Scientist: The target is a pentapeptide repeat-containing protein from unclassified Candidatus Peregrinibacteria: MDVDAFIKFIETNDVLTGKFEFCRNEDLMDLDFVNKRFVDFELRGGDYASGSFINCTFDRVLFKDLTLVGVSFGNCDFIDCKLSNVESDFSLSNCRIGHFTTTQESF

The starting nanobody, numbered sequentially along its chain: QVQLVESGGGLVQAGGTLKLSCAASGSISSLDLMAWYRQAPGKQRELVASIESDGTTNYADSVKGRFTISKDNAENTLYLRMNSLKPEDTAVYYCKAFSITSSRAKSYWGQGTQVTVSS

Structure prediction before any mutation:
Amino acid sequence: MDVDAFIKFIETNDVLTGKFEFCRNEDLMDLDFVNKRFVDFELRGGDYASGSFINCTFDRVLFKDLTLVGVSFGNCDFIDCKLSNVESDFSLSNCRIGHFTTTQESF
Amino acid sequence: QVQLVESGGGLVQAGGTLKLSCAASGSISSLDLMAWYRQAPGKQRELVASIESDGTTNYADSVKGRFTISKDNAENTLYLRMNSLKPEDTAVYYCKAFSITSSRAKSYWGQGTQVTVSS
Repeated sequence: MDVDAFIKFIETNDVLTGKFEFCRNEDLMDLDFVNKRFVDFELRGGDYASGSFINCTFDRVLFKDLTLVGVSFGNCDFIDCKLSNVESDFSLSNCRIGHFTTTQESF
Repeated sequence: QVQLVESGGGLVQAGGTLKLSCAASGSISSLDLMAWYRQAPGKQRELVASIESDGTTNYADSVKGRFTISKDNAENTLYLRMNSLKPEDTAVYYCKAFSITSSRAKSYWGQGTQVTVSS
């Protein structure tokens, strides 16, 4: 999927659903996501380093084969999310983290 | 601040059994999930089995019924008991821990242990 099309999809919608796939090292760094509600959403691949998610909800979201190093989540809710093969080192502030379900790695 | 050390790998005949161990140390009170991954030459790293802090386990389809993940909370040691080993199980096996607190989430990896299954 084209990165510019993905960014435009995110920018033009407040409630986001679908499956999106990139190479693991695809440059999705320094992106800021504000007031988004991800529902039944699959994100596969990409390097999101130095980005942020502020006031976002993740409801049944799969993060797979991607990198979340140096990412910040502020005022976010996570409901039934799964992580699979994700390199993680991210910060959380005022987040609620629901019970994890995993057939693979979760957070 | 979390260290993971794998042991128990080696060479074994097909149909054999091995038990891998992963000793966790350091700031381990925040560990939420521990898992075994493996990577064969020329393949992507894949999840083998995971165990959550509440005891919930998951297995890759290719190992169900043959492998058992377990954790000794008193010794902070993760195990993988591998029965009915096949040449396809040959790989470097990695221990992974996932730590989550109210302010940070982080993955930790061991250095890996080689398992070789000969026909």

Colleague: Every structure and binding effect here is inferred by computation, not observed.

Scientist: The first step is S103D in the binder's CDR3, where the serine shares a backbone hydrogen bond with target L92. What happens?

Colleague: Predicted binding is unchanged, so the starting design remains the running best. Aspartate keeps the bond, probably because it involves only main-chain atoms.

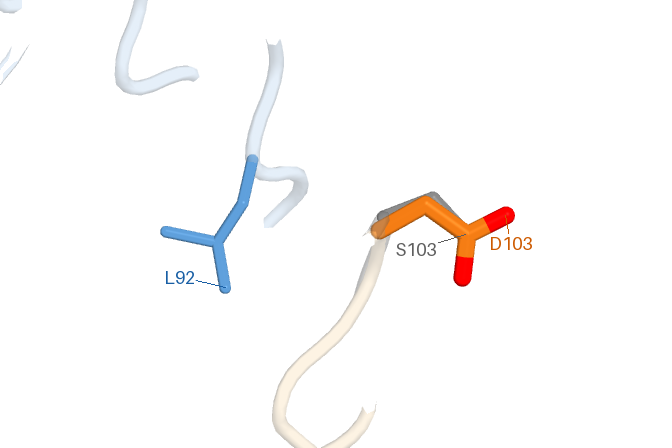
S103D beside target L92, with the old side chain gray, the new one orange and target residues blue. Here and below, any dashes link polar atoms that lie close in one sampled model; only those that persist from model to model count as bonds in the text.

Scientist: Next door, binder R104 forms a salt bridge with target D89. What about R104Y?

Colleague: Predicted binding is sharply reduced, and arginine stays. The variant cannot be placed reliably on the target. Tyrosine has no positive charge to offer D89, which suggests the charge pairing matters.

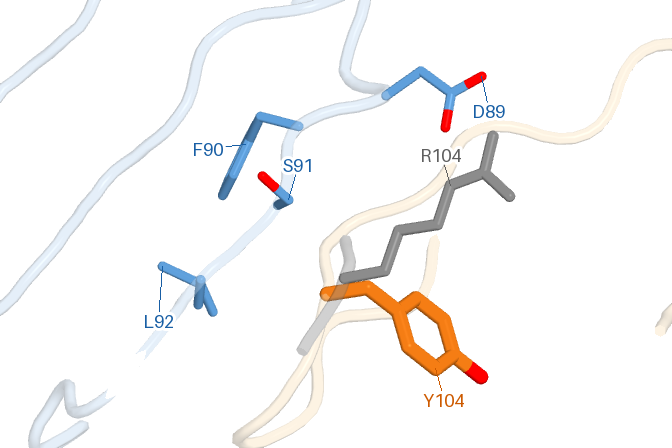
R104Y with target D89, F90, S91 and L92.

Scientist: Now F98N, S102K and A105L together in CDR3. F98 rests against target L83, S102 grazes target L92, and A105 lies against target F90, sharing a backbone hydrogen bond.

Colleague: The trio is dropped, with predicted binding greatly reduced. No dependable binding position emerges. Losing an aromatic ring or crowding F90 could be responsible, but the mutations cannot be separated.

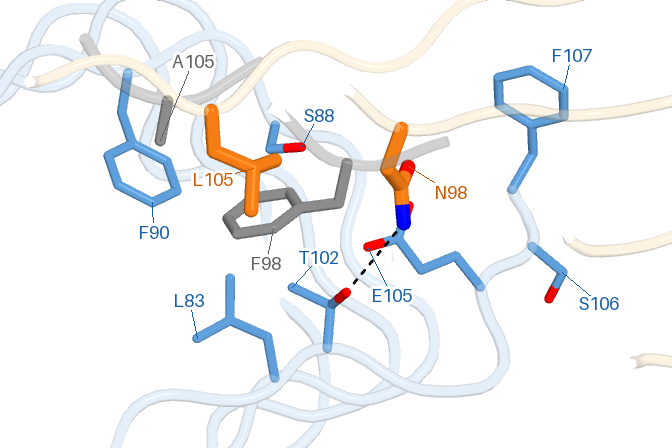
A105L and F98N with target residues including L83 and F90.

Scientist: In CDR2, N58 hydrogen-bonds to the backbone of target T102. How does N58L fare?

Colleague: It leaves predicted binding unchanged, and we keep asparagine. The binder shifts and leucine finds no lasting contact, so that hydrogen bond seems dispensable.

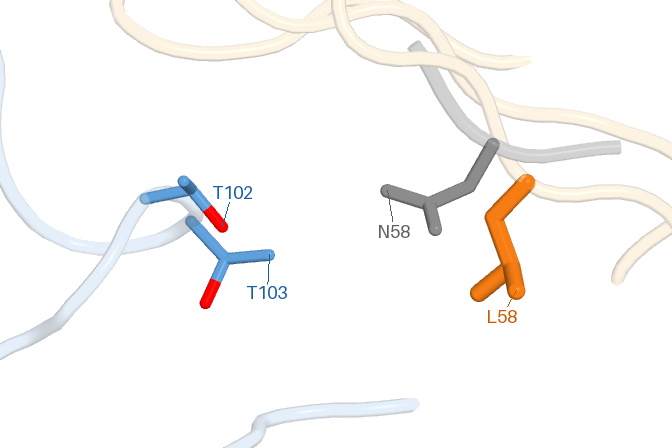
N58L near target T102 and T103.

Scientist: Also in CDR2, S50 just brushes target T102. What does S50V do?

Colleague: Predicted binding is improved, making this the running best. The binder repositions, with valine against target E105, while binder L47, N58 and A60 gain contact with target F107. Binder R45 loses a hydrogen bond to target N85 but also moves away from the like-charged target R24. The nonpolar valine probably helps seat the target's tail.

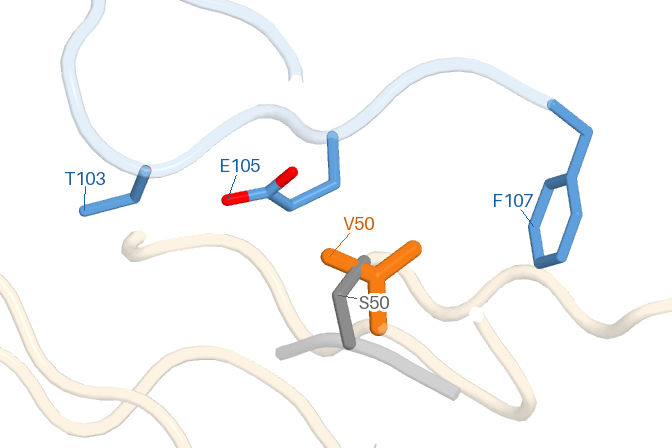
S50V with target T103, E105 and F107, the old binder laid onto the new pose.

Scientist: D32 in CDR1 has no persistent target contact. And D32N?

Colleague: Here predicted binding is reduced, so aspartate stays. Asparagine finds no partner either. Elsewhere, binder R45 returns toward target R24 and N85, binder L47 and N58 lose contacts with the tail, and binder K96 loses its hydrogen bond to target V86. The effect looks indirect.

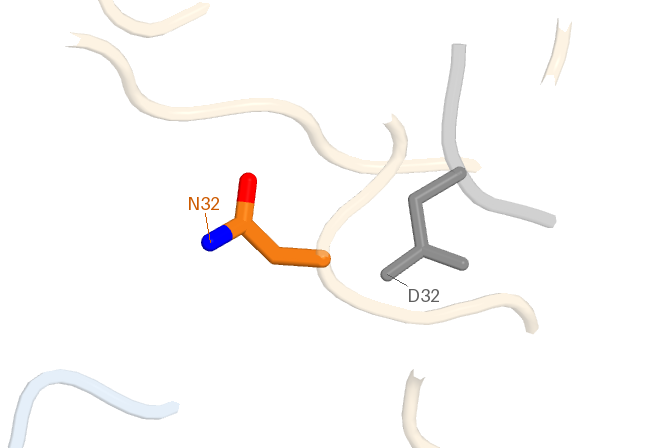
D32N, the old binder laid onto the new pose, with no target residue close enough to draw.

Scientist: Binder M34 skims target T102 through E105. What comes of M34V?

Colleague: Predicted binding is about the same, and the running best stands. Valine nestles against target Q104 and E105, but binder L47 and S107 lose some contacts, perhaps cancelling the gain.

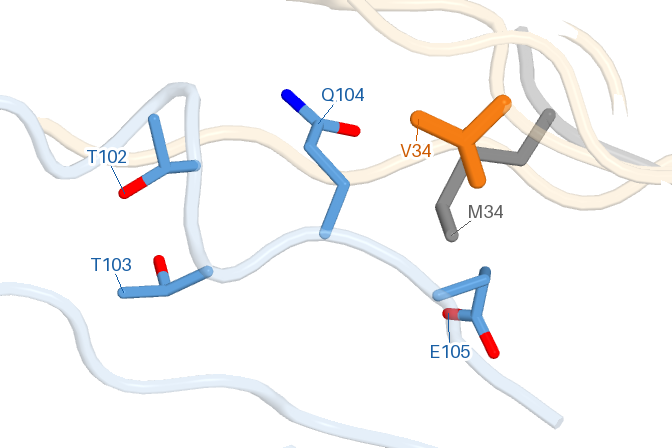
M34V with target T102, T103, Q104 and E105.

Scientist: Then A105M, changing the CDR3 alanine that lies against target F90 and bonds to its backbone.

Colleague: That leaves predicted binding much reduced, and alanine stays. Methionine keeps the F90 contacts and reaches target F100, but binder I100 comes away from target L92 and I97. A bulky side chain here probably displaces I100 from its hydrophobic patch, which would also fit the earlier variant containing A105L.

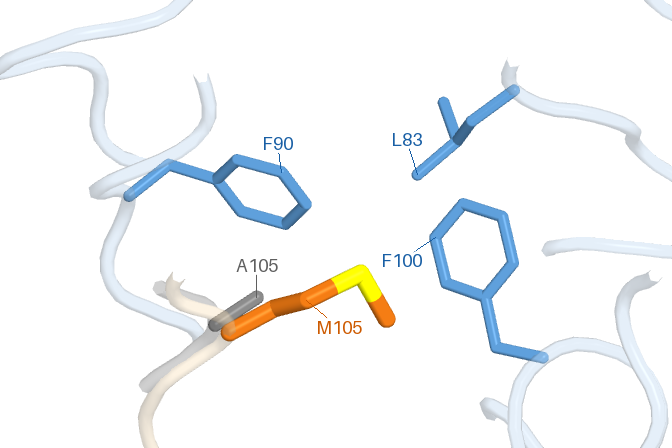
A105M with target L83, F90 and F100.

Scientist: Binder N58 now rests against target F107. What about N58V?

Colleague: Predicted binding is reduced, so it isn't kept. The binder shifts, valine makes no stable contact, and binder L47 and A60 also lose F107. Leucine was tolerated before this F107 contact formed, so position 58 may matter more in the present arrangement.

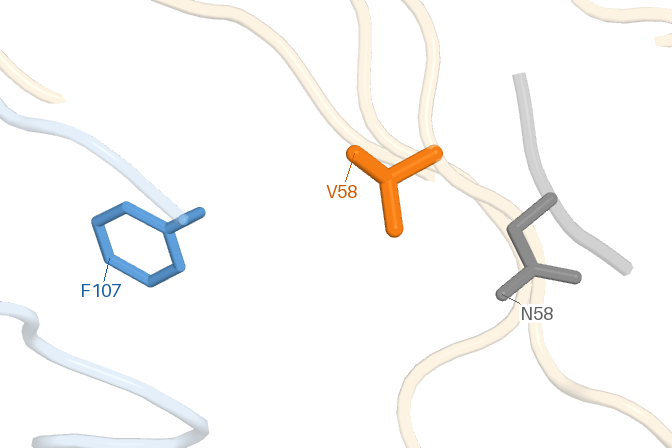
N58V near target F107.

Scientist: The next step combines M34V, S99R and S103D. M34 lightly contacts target T102 through E105, S99 in CDR3 has no regular partner, and S103 has its backbone bond to target L92.

Colleague: Together they give improved predicted binding, and all three enter the running best. V34 sits against target E105, D103 keeps the backbone bond, and R99 has no consistent contact. Framework Y37 gains packing and a hydrogen bond at target N85, though binder R45 again nears target R24. M34V and S103D were each neutral earlier, but S99R never appears alone, so none can take the credit.

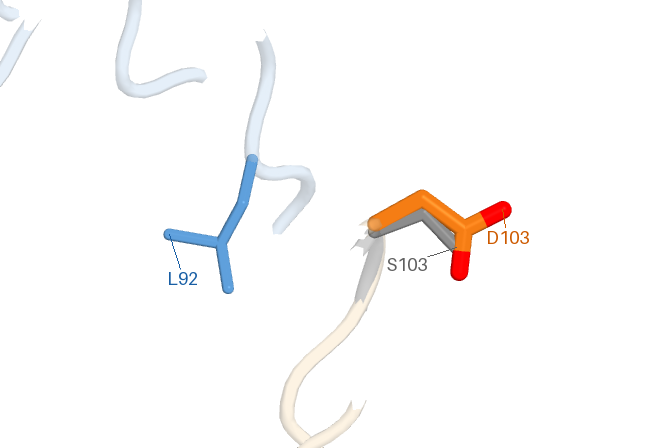
S103D beside target L92.

Scientist: Binder V50 lies against target E105 and F107. How does V50A turn out?

Colleague: Predicted binding is strongly reduced, and valine remains. Alanine loses both contacts, the binder moves, and binder L47 lets go of target S106 and F107. Like serine, alanine seems too small to support the tail.

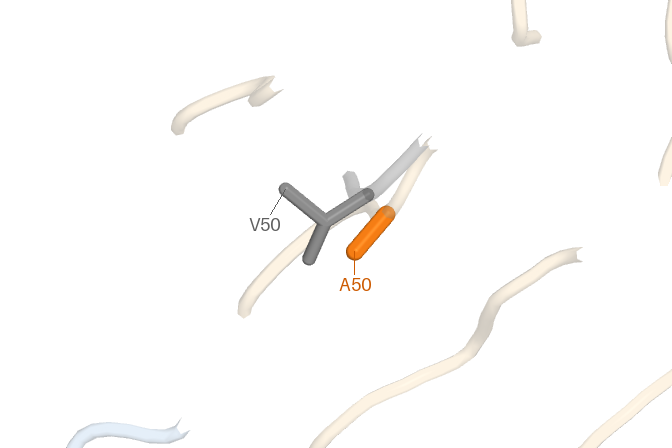
V50A, the old binder laid onto the new pose, with no target residue close enough to draw.

Scientist: D32N comes up again, with the aspartate still lacking a stable partner.

Colleague: This time predicted binding is improved, and the mutation joins the running best. Asparagine hydrogen-bonds to target Q104, binder F98 also meets Q104, and binder S53 bonds to the backbone of target T101, though binder R45 loses its bonds to target N85 and E87. The three mutations adopted since the earlier attempt may have brought Q104 within the amide's reach.

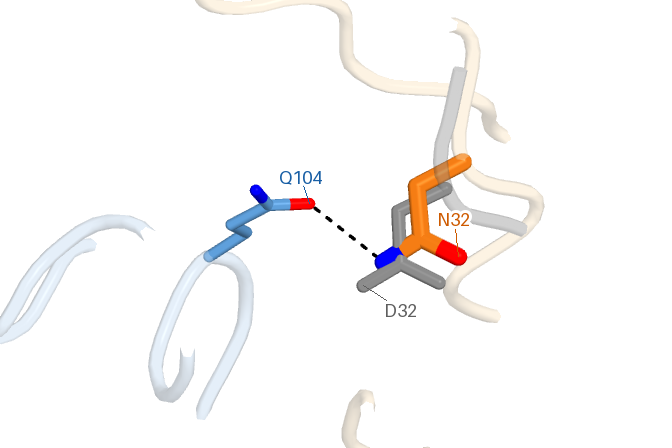
D32N with target Q104.

Scientist: What about N32D, S53D and F98I together? N32 bonds to target Q104, S53 in CDR2 bonds to target T101, and F98 contacts target L83 and Q104.

Colleague: Predicted binding is reduced by a wide margin, and none is kept. Both hydrogen bonds go: D32 only grazes target T103, while D53 rests against target T102. I98 hardly reaches L83, and binder V50 and I100 each lose a contact. Undoing the previous gain probably contributes, but the other mutations' shares are unknown.

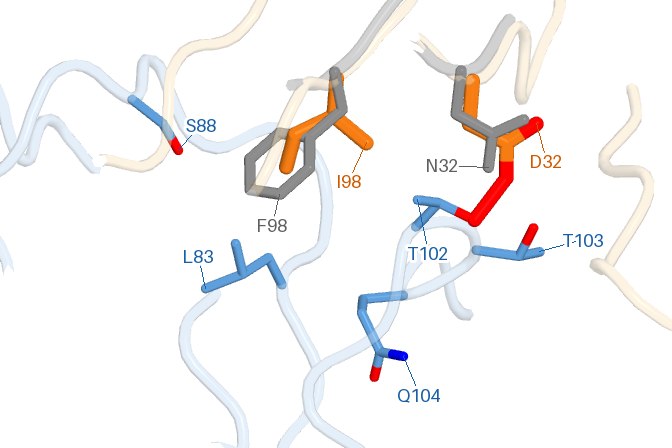
F98I and N32D with target L83, S88, T102, T103 and Q104.

Scientist: In CDR3, binder T101 is in marginal contact with target L92 and I97. And T101S?

Colleague: With predicted binding unchanged, threonine stays. Serine makes the same faint contacts, so the methyl group apparently adds little.

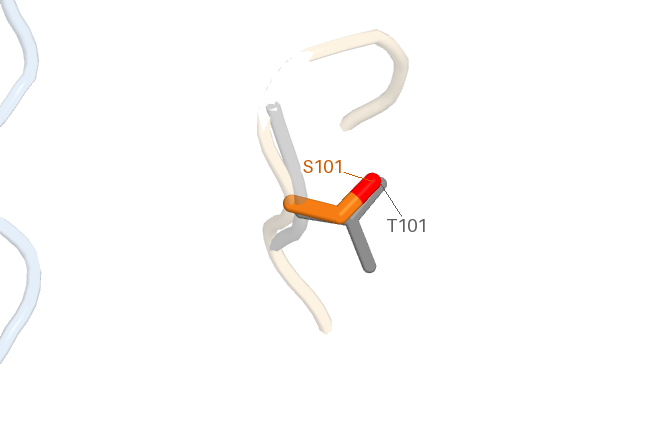
T101S, with no target residue close enough to draw.

Scientist: Binder D103 has the backbone bond to target L92. What does D103T do?

Colleague: Predicted binding is essentially level, and aspartate is retained. Threonine makes the same bond, as serine did, again suggesting that the main chain does the work.

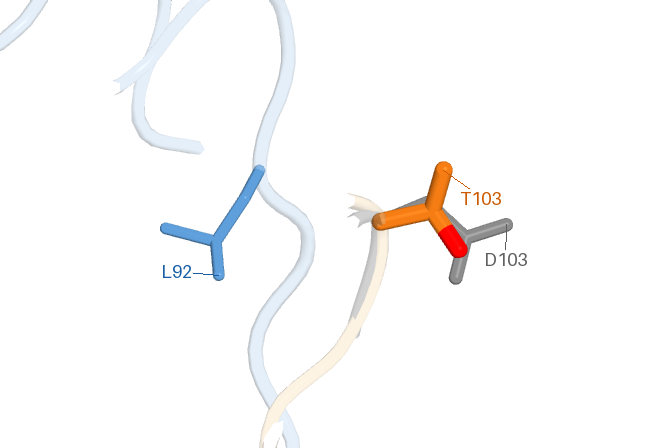
D103T beside target L92.

Scientist: Now S53M, F98P and S107K. S53 bonds to target T101, F98 lies against target L83 and Q104, and S107 in CDR3 hydrogen-bonds to the backbone of target S88.

Colleague: Predicted binding is heavily reduced, and the running best holds. The variant's placement is too uncertain to read contacts from. Proline could distort CDR3, and two small hydroxyl-bearing side chains give way to long ones, but no single cause is isolated.

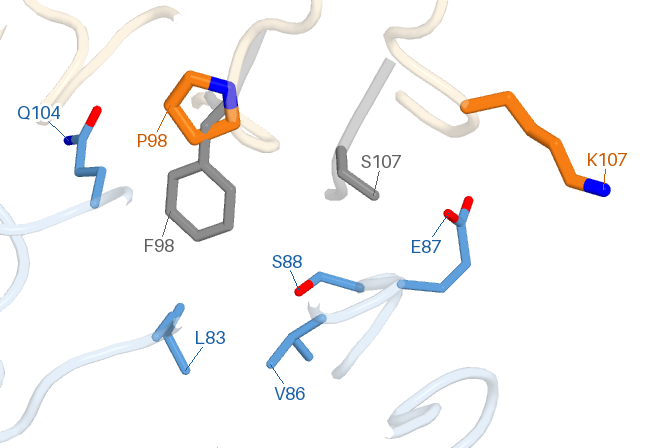
S107K and F98P with target L83, V86, E87, S88 and Q104, the variant laid onto the earlier design's pose.

Scientist: Which design is best overall?

Colleague: The one carrying D32N, M34V, S50V, S99R and S103D. Its predicted binding is greatly improved over the start, and its interface is modelled with confidence: QVQLVESGGGLVQAGGTLKLSCAASGSISSLNLVAWYRQAPGKQRELVAVIESDGTTNYADSVKGRFTISKDNAENTLYLRMNSLKPEDTAVYYCKAFRITSDRAKSYWGQGTQVTVSS

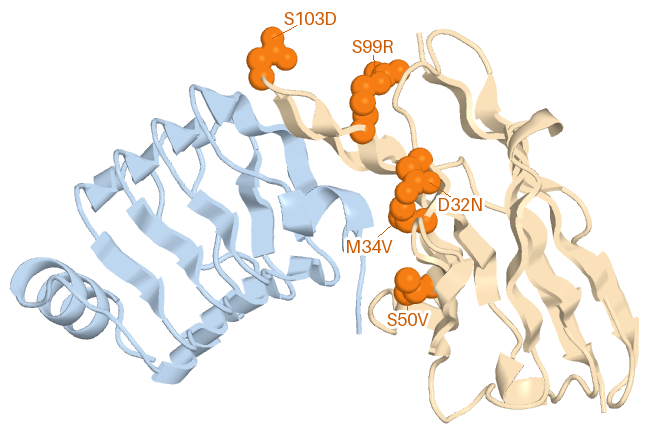
The final complex, target pale blue and binder pale orange, with side chains that differ from the start as orange spheres.

Scientist: So what does this target want from a binder?

Colleague: The predictions favor a CDR3 that pairs along the target's strand, with binder residues 103, 105 and 107 making backbone bonds to target L92, F90 and S88. Position 103 accepts serine, aspartate or threonine, while 105 favors a small alanine. Positive R104 and K106 meet target D89, and hydrophobic I100 covers target L92, I97 and F100. Binder F98 lies against target L83 and Q104, though it was only ever replaced alongside other mutations.

They also favor holding the target's tail. Binder V50, L47, N58 and A60 surround target F107, while binder V34, Y37, V50 and K96 engage target E105, the lysine through a salt bridge. Asparagine at binder 32 suits target Q104, but helps only with V34, R99 and D103 present.

The changes to avoid, on these predictions, are removing the charge at binder 104, adding bulk at 105, shrinking 50, and putting valine at 58 once it contacts target F107.